Biochemist: The target is human ENPP4, an ectonucleotide pyrophosphatase/phosphodiesterase, and the binder is a nanobody.

The target sequence is: LPPKLLLVSFDGFRADYLKNYEFPHLQNFIKEGVLVEHVKNVFITKTFPNHYSIVTGLYEESHGIVANSMYDAVTKKHFSDSNDKDPFWWNEAVPIWVTNQLQENRSSAAAMWPGTDVPIHDTISSYFMNYNSSVSFEERLNNITMWLNNSNPPVTFATLYWEEPDASGHKYGPEDKENMSRVLKKIDDLIGDLVQRLKMLGLWENLNVIITSDHGMTQCSQDRLINLDSCIDHSYYTLIDLSPVAAILPKINRTEVYNKLKNCSPHMNVYLKEDIPNRFYYQHNDRIQPIILVADEGWTIVLNESSQKLGDHGYDNSLPSMHPFLAAHGPAFHKGYKHSTINIVDIYPMMCHILGLKPHPNNGTFGHTKCLLVDQWCI

The starting nanobody is: EVQLVESGGGVVQPGRSLRLSCAASGFTFDDYAMHWVRQAPGKGLEWIGNIYESGDKFYNPSLKSLVTISRDDSTNTLYLQMNSLRAEDTAIYYCARGETVWLRSGEYQTKFDYWGKGTLVTVSS

Where does the nanobody sit?

Structural biologist: Its site includes the target's loop from Glu305 to Leu310, a helical stretch around Lys171, and a patch with Phe48, Asn68, Asp81 and Asp84. Numbering runs sequentially along each chain, without an antibody scheme. Every structure and effect on binding here is a computed estimate, presumably reasonable but not measured.

Biochemist: Is A33T/K111E tolerated without loss of affinity?

Structural biologist: No, predicted affinity falls sharply. Neither the binder's Ala33 in CDR1 nor its Lys111 in CDR3 has a lasting target contact beforehand, and the variant cannot be placed reliably on the target. The contacts don't explain the loss, and neither replacement can be singled out.

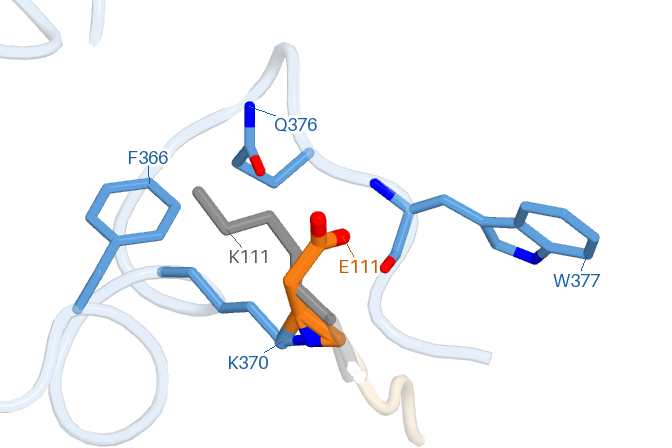
K111E, with the old binder laid onto the new pose, shows the old side chain in gray, the new in orange, and target Phe366, Lys370, Gln376 and Trp377 in blue. Throughout, dashed lines are the polar contacts of just the one model drawn; the text goes by what most predictions agree on, which may be fewer bonds.

Biochemist: If T110I were made, would you call the result a stronger or weaker binder?

Structural biologist: Stronger, by prediction. The binder's Thr110 in CDR3 has no persistent partner, whereas isoleucine rests against target Gln308, as binder Trp102 now does too. The larger, nonpolar side chain probably helps enclose the glutamine's methylene groups. This becomes the parent sequence.

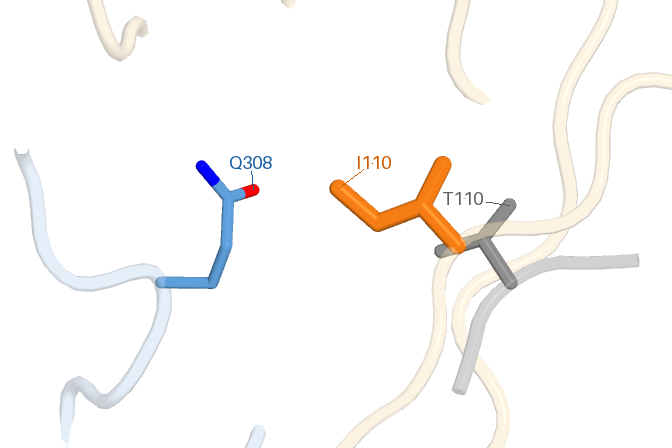
T110I is shown with target Gln308.

Biochemist: Does D56S/T100H/I110T strengthen binding?

Structural biologist: No, modelled binding gets much weaker. The binder's Asp56 in CDR2 lies against target Leu310, which the shorter serine only grazes. Thr110 gives up the packing on target Gln308, and the new His100 scarcely reaches that residue. Binder Tyr108 also loses its hydrogen bond to the Gln308 backbone. Some contacts form elsewhere, but I suspect a looser hold on this loop outweighs them.

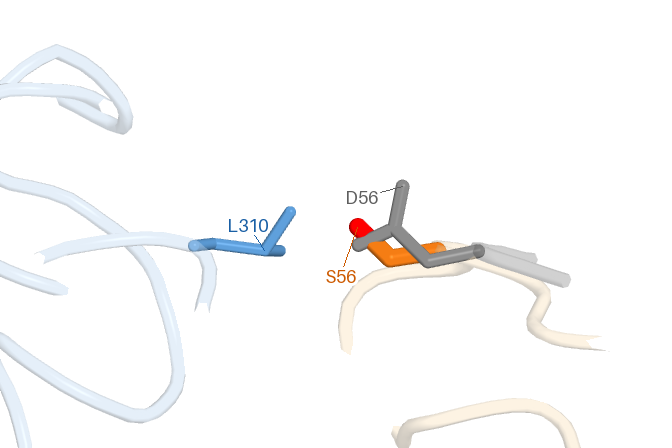
D56S is shown with target Leu310.

Biochemist: Is D56S/K57H/I110T tolerated without loss of affinity?

Structural biologist: No, affinity is predicted to drop. Unlike the lysine before it, binder His57 hydrogen-bonds to target Gln222, though through its backbone. Meanwhile, contact with target Leu310 thins, and binder residues 110 and 102 both come away from Gln308. The added bond apparently cannot make up for that packing.

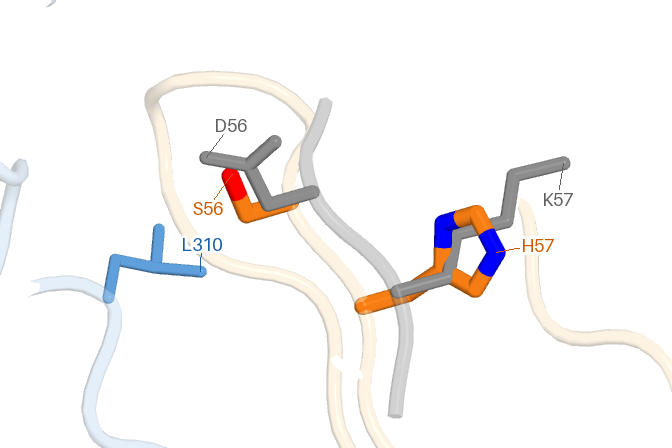
D56S/K57H is shown with target Leu310.

Biochemist: Would D56S/I110T/K111G give a stronger or weaker binder?

Structural biologist: A much weaker one, in the prediction. The binder's Ser56 and Thr110 only brush target Leu310 and Gln308, respectively, and position 111 has no stable contact as lysine or glycine. Glycine might make CDR3 floppier, but the contacts alone don't account for so large a drop.

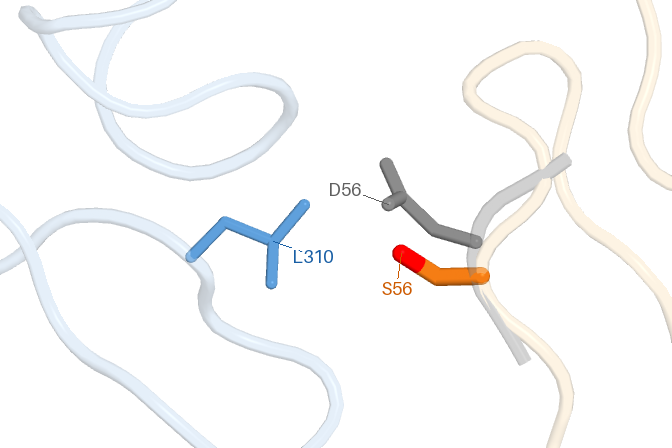
D56S appears beside target Leu310.

Biochemist: Does D56S/V101Y/I110T strengthen binding?

Structural biologist: No, computed binding is slightly weaker. Binder position 101 engages the target as neither valine nor tyrosine, and packing on target Leu310 and Gln308 fades again. All four variants containing D56S/I110T fall behind, by differing amounts, so the third replacement seems to matter too. The parent sequence still carries only T110I.

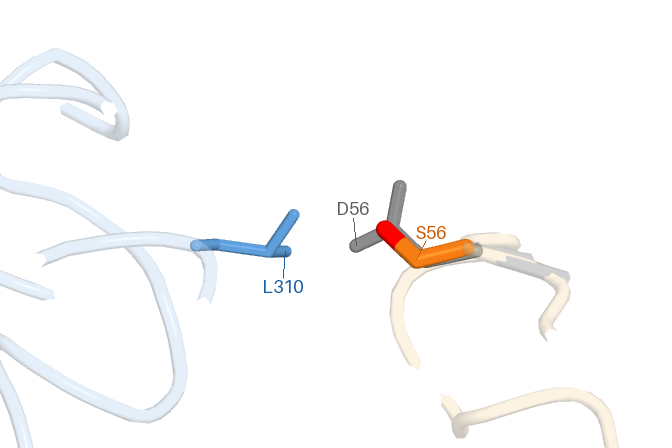
D56S is drawn alongside target Leu310.

Biochemist: Is A33T/S54T/D56S/T100V/V101T tolerated without loss of affinity?

Structural biologist: Yes, and predicted affinity even improves slightly. Binder Thr54 packs against target Tyr172, which Ser54 does not, plausibly because the added methyl group meets the ring. The binder also gains hydrogen bonds from Glu53 to Tyr172 and from Tyr52 to the Gln308 backbone, while its Trp47 settles against target Ser306.

Binder Ser56 and Val100 make only glancing contacts, and Thr33 and Thr101 make no steady ones. No single replacement can take the credit, but D56S is evidently acceptable in this combination, which retains Ile110. All five enter the parent sequence.

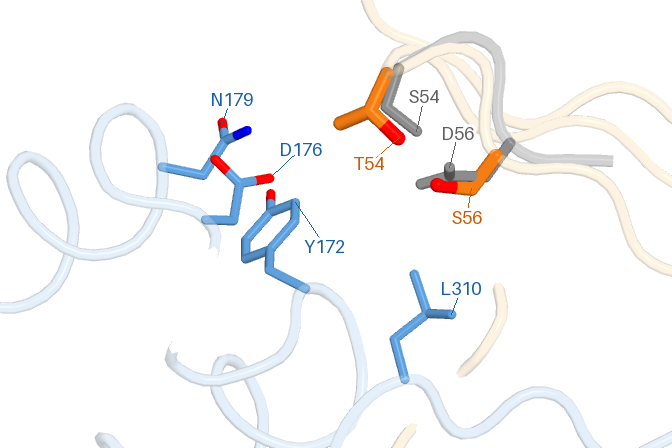
S54T/D56S is shown with target Tyr172, Asp176, Asn179 and Leu310.

Biochemist: If E107R/K111E were made, would the binder be stronger or weaker?

Structural biologist: Neither; expected binding is comparable. Binder Glu107 has no regular partner in the parent sequence, while Arg107 forms a salt bridge with target Asp81. However, binder Arg104 loses hydrogen bonds and packing with that same aspartate, so this looks like a trade between two arginines. Position 111 stays out of the interface, and neither replacement is kept.

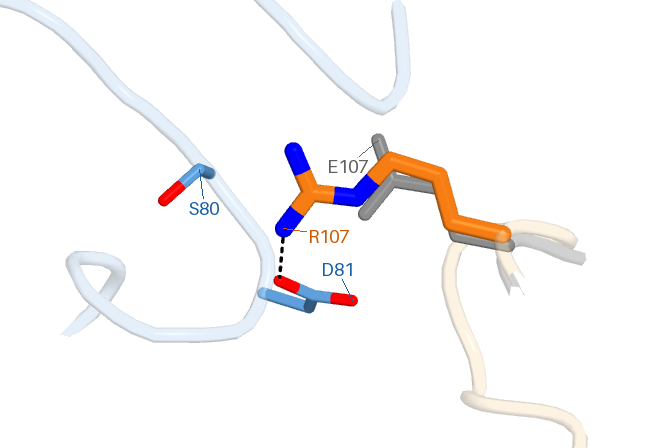
E107R is shown with target Ser80 and Asp81.

Biochemist: Does V100T/E107R strengthen binding?

Structural biologist: No, predicted binding stays about the same. Binder Arg107 now hydrogen-bonds to target Ser69, but Arg104 again loses hydrogen bonds with Asp81. Binder position 100 gives up its faint contact with target Gln308, while binder Tyr108 gains packing on target Lys309. Gains and losses seem to cancel, and the parent sequence stands.

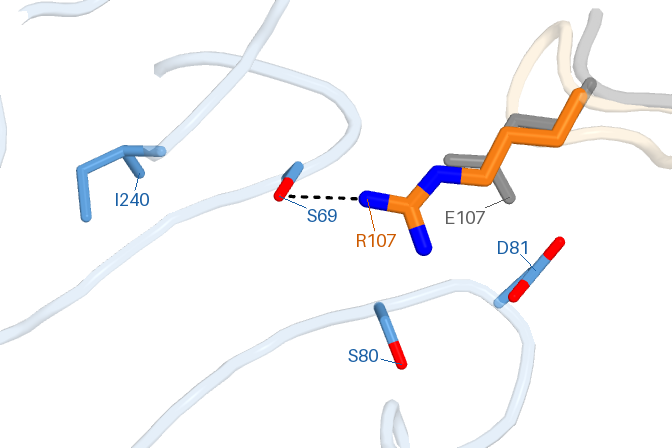
E107R is shown with target Ser69, Ser80, Asp81 and Ile240.

Biochemist: Is N50L tolerated without loss of affinity?

Structural biologist: No, the predicted loss is large. The binder's Asn50 in CDR2 hydrogen-bonds to target Gln308. Leucine is similar in size but has no polar group to make that bond, and it hardly meets the glutamine. Binder Tyr52 also loses its bond to the Gln308 backbone, and binder Trp47 leaves target Ser306. The glutamine seems to need a polar partner here, so the parent sequence keeps Asn50.

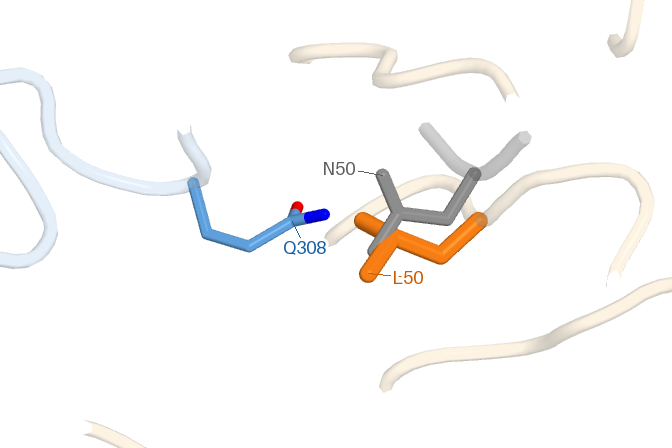
N50L is shown with target Gln308.

Biochemist: Would K111E alone give a stronger or weaker binder?

Structural biologist: Neither; modelled affinity is essentially unchanged, and the replacement isn't carried forward. Neither side chain at binder position 111 holds on to the target, which may be why reversing the charge matters so little here. Thr33 is already present, so the earlier drop with A33T/K111E appears to depend on the rest of the sequence.

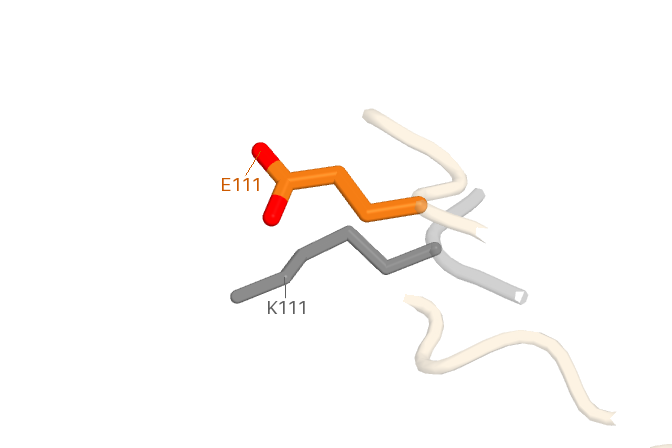
K111E is shown with no target residue near enough to draw.

Biochemist: Does V100T/K111E strengthen binding?

Structural biologist: No, computed binding stays about level. Neither binder Thr100 nor Glu111 has a lasting target contact. Target Lys309 gains a salt bridge from binder Glu107 and packing from Tyr108, but binder Trp47 shifts from target Ser306 to Gln308, and binder Pro61 and Trp102 each lose some packing on that loop. The contacts appear merely redistributed, and the parent sequence is unchanged.

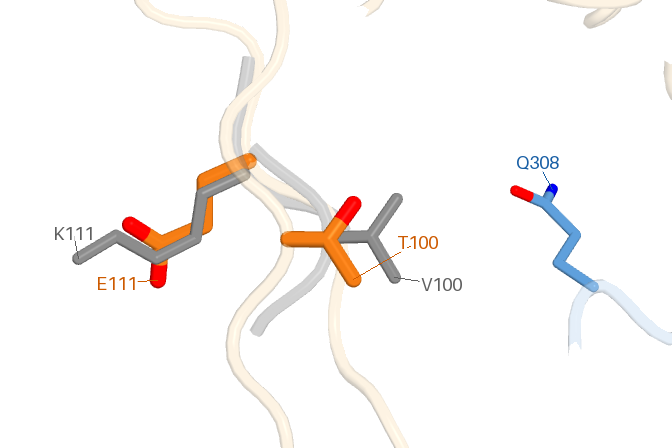
V100T/K111E is shown with target Gln308.

Biochemist: Is V100T by itself tolerated without loss of affinity?

Structural biologist: Yes, and expected affinity even rises slightly. Restoring the binder's original threonine in CDR3 removes a marginal contact with target Gln308. Binder Tyr108 regains its packing on target Lys309, while binder Pro61 parts from target Ser306. Any benefit is probably indirect, and it is small enough not to show alongside E107R or K111E. This becomes the parent sequence.

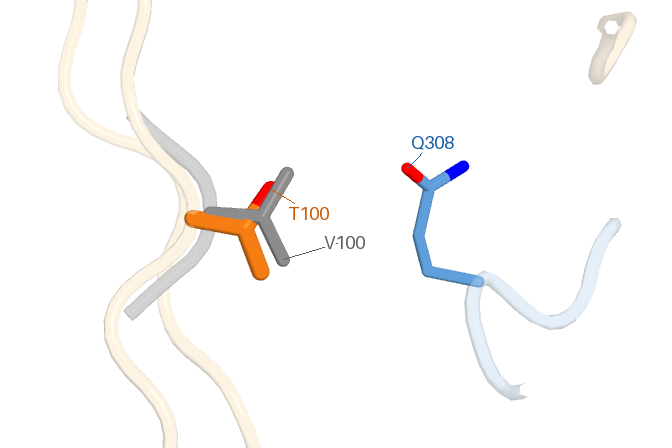
V100T is shown with target Gln308.

Biochemist: If F58L/Y108T were made, would you call the result stronger or weaker?

Structural biologist: Far weaker, by prediction. In the parent sequence, binder Phe58 in CDR2 lies against target Gln222, Ser307, Gln308 and Leu310. Binder Tyr108 in CDR3 presses on Gln308 and Lys309 and hydrogen-bonds to the Gln308 backbone. With both rings gone, no dependable binding arrangement emerges. The smaller side chains probably cannot cover the loop, though I can't say which replacement costs more. Neither is kept.

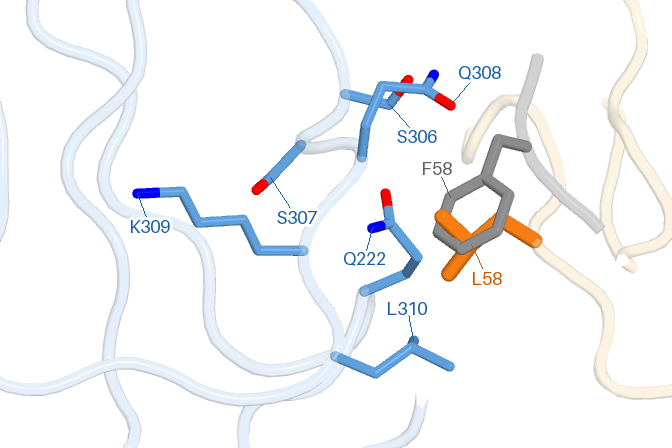
F58L is shown with target Gln222, Ser306, Ser307, Gln308, Lys309 and Leu310.

Biochemist: Which design comes out best overall?

Structural biologist: The one carrying A33T/S54T/D56S/V101T/T110I. It is predicted to bind far better than the starting nanobody, with a confidently modelled interface.

Its sequence is: EVQLVESGGGVVQPGRSLRLSCAASGFTFDDYTMHWVRQAPGKGLEWIGNIYETGSKFYNPSLKSLVTISRDDSTNTLYLQMNSLRAEDTAIYYCARGETTWLRSGEYQIKFDYWGKGTLVTVSS

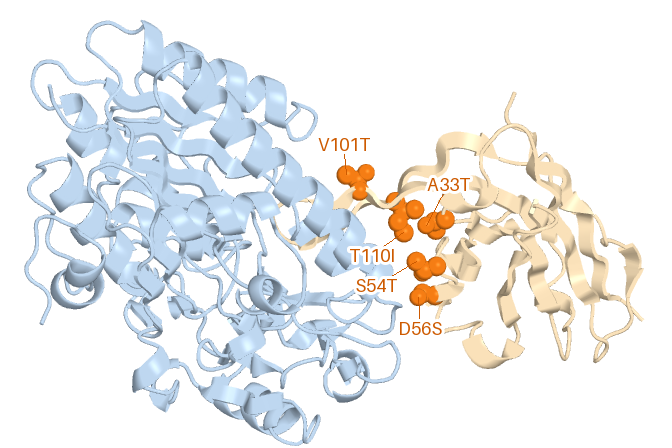
The final complex shows the target in pale blue and the binder in pale orange, with side chains that differ from the start as orange spheres.

Biochemist: What does this target want from a binder?

Structural biologist: Above all, the predictions favor a close fit around target Gln308 and its loop. The binder supplies a hydrogen-bonding Asn50, aromatic rings at 52, 58 and 108, and a nonpolar Ile110, the clearest gain from a single replacement.

At the helix, the favored design lays Trp102 against target Ala167, His170 and Lys171, pairs an acidic Glu53 with target Lys171, and sets Thr54 against target Tyr172. At the acidic patch, binder Arg104 forms salt bridges with target Asp81 and Asp84, while a small, polar Ser105 bonds to target Asn68 and Asp81. Of those binder positions only 54 is varied, so the case for the others rests on contacts alone.

The predictions argue against leucine at binder position 50, shrinking 58 and 108 together, and returning 110 to threonine alongside Ser56. They offer no reason to add a second arginine at 107 or to reverse the charge at 111.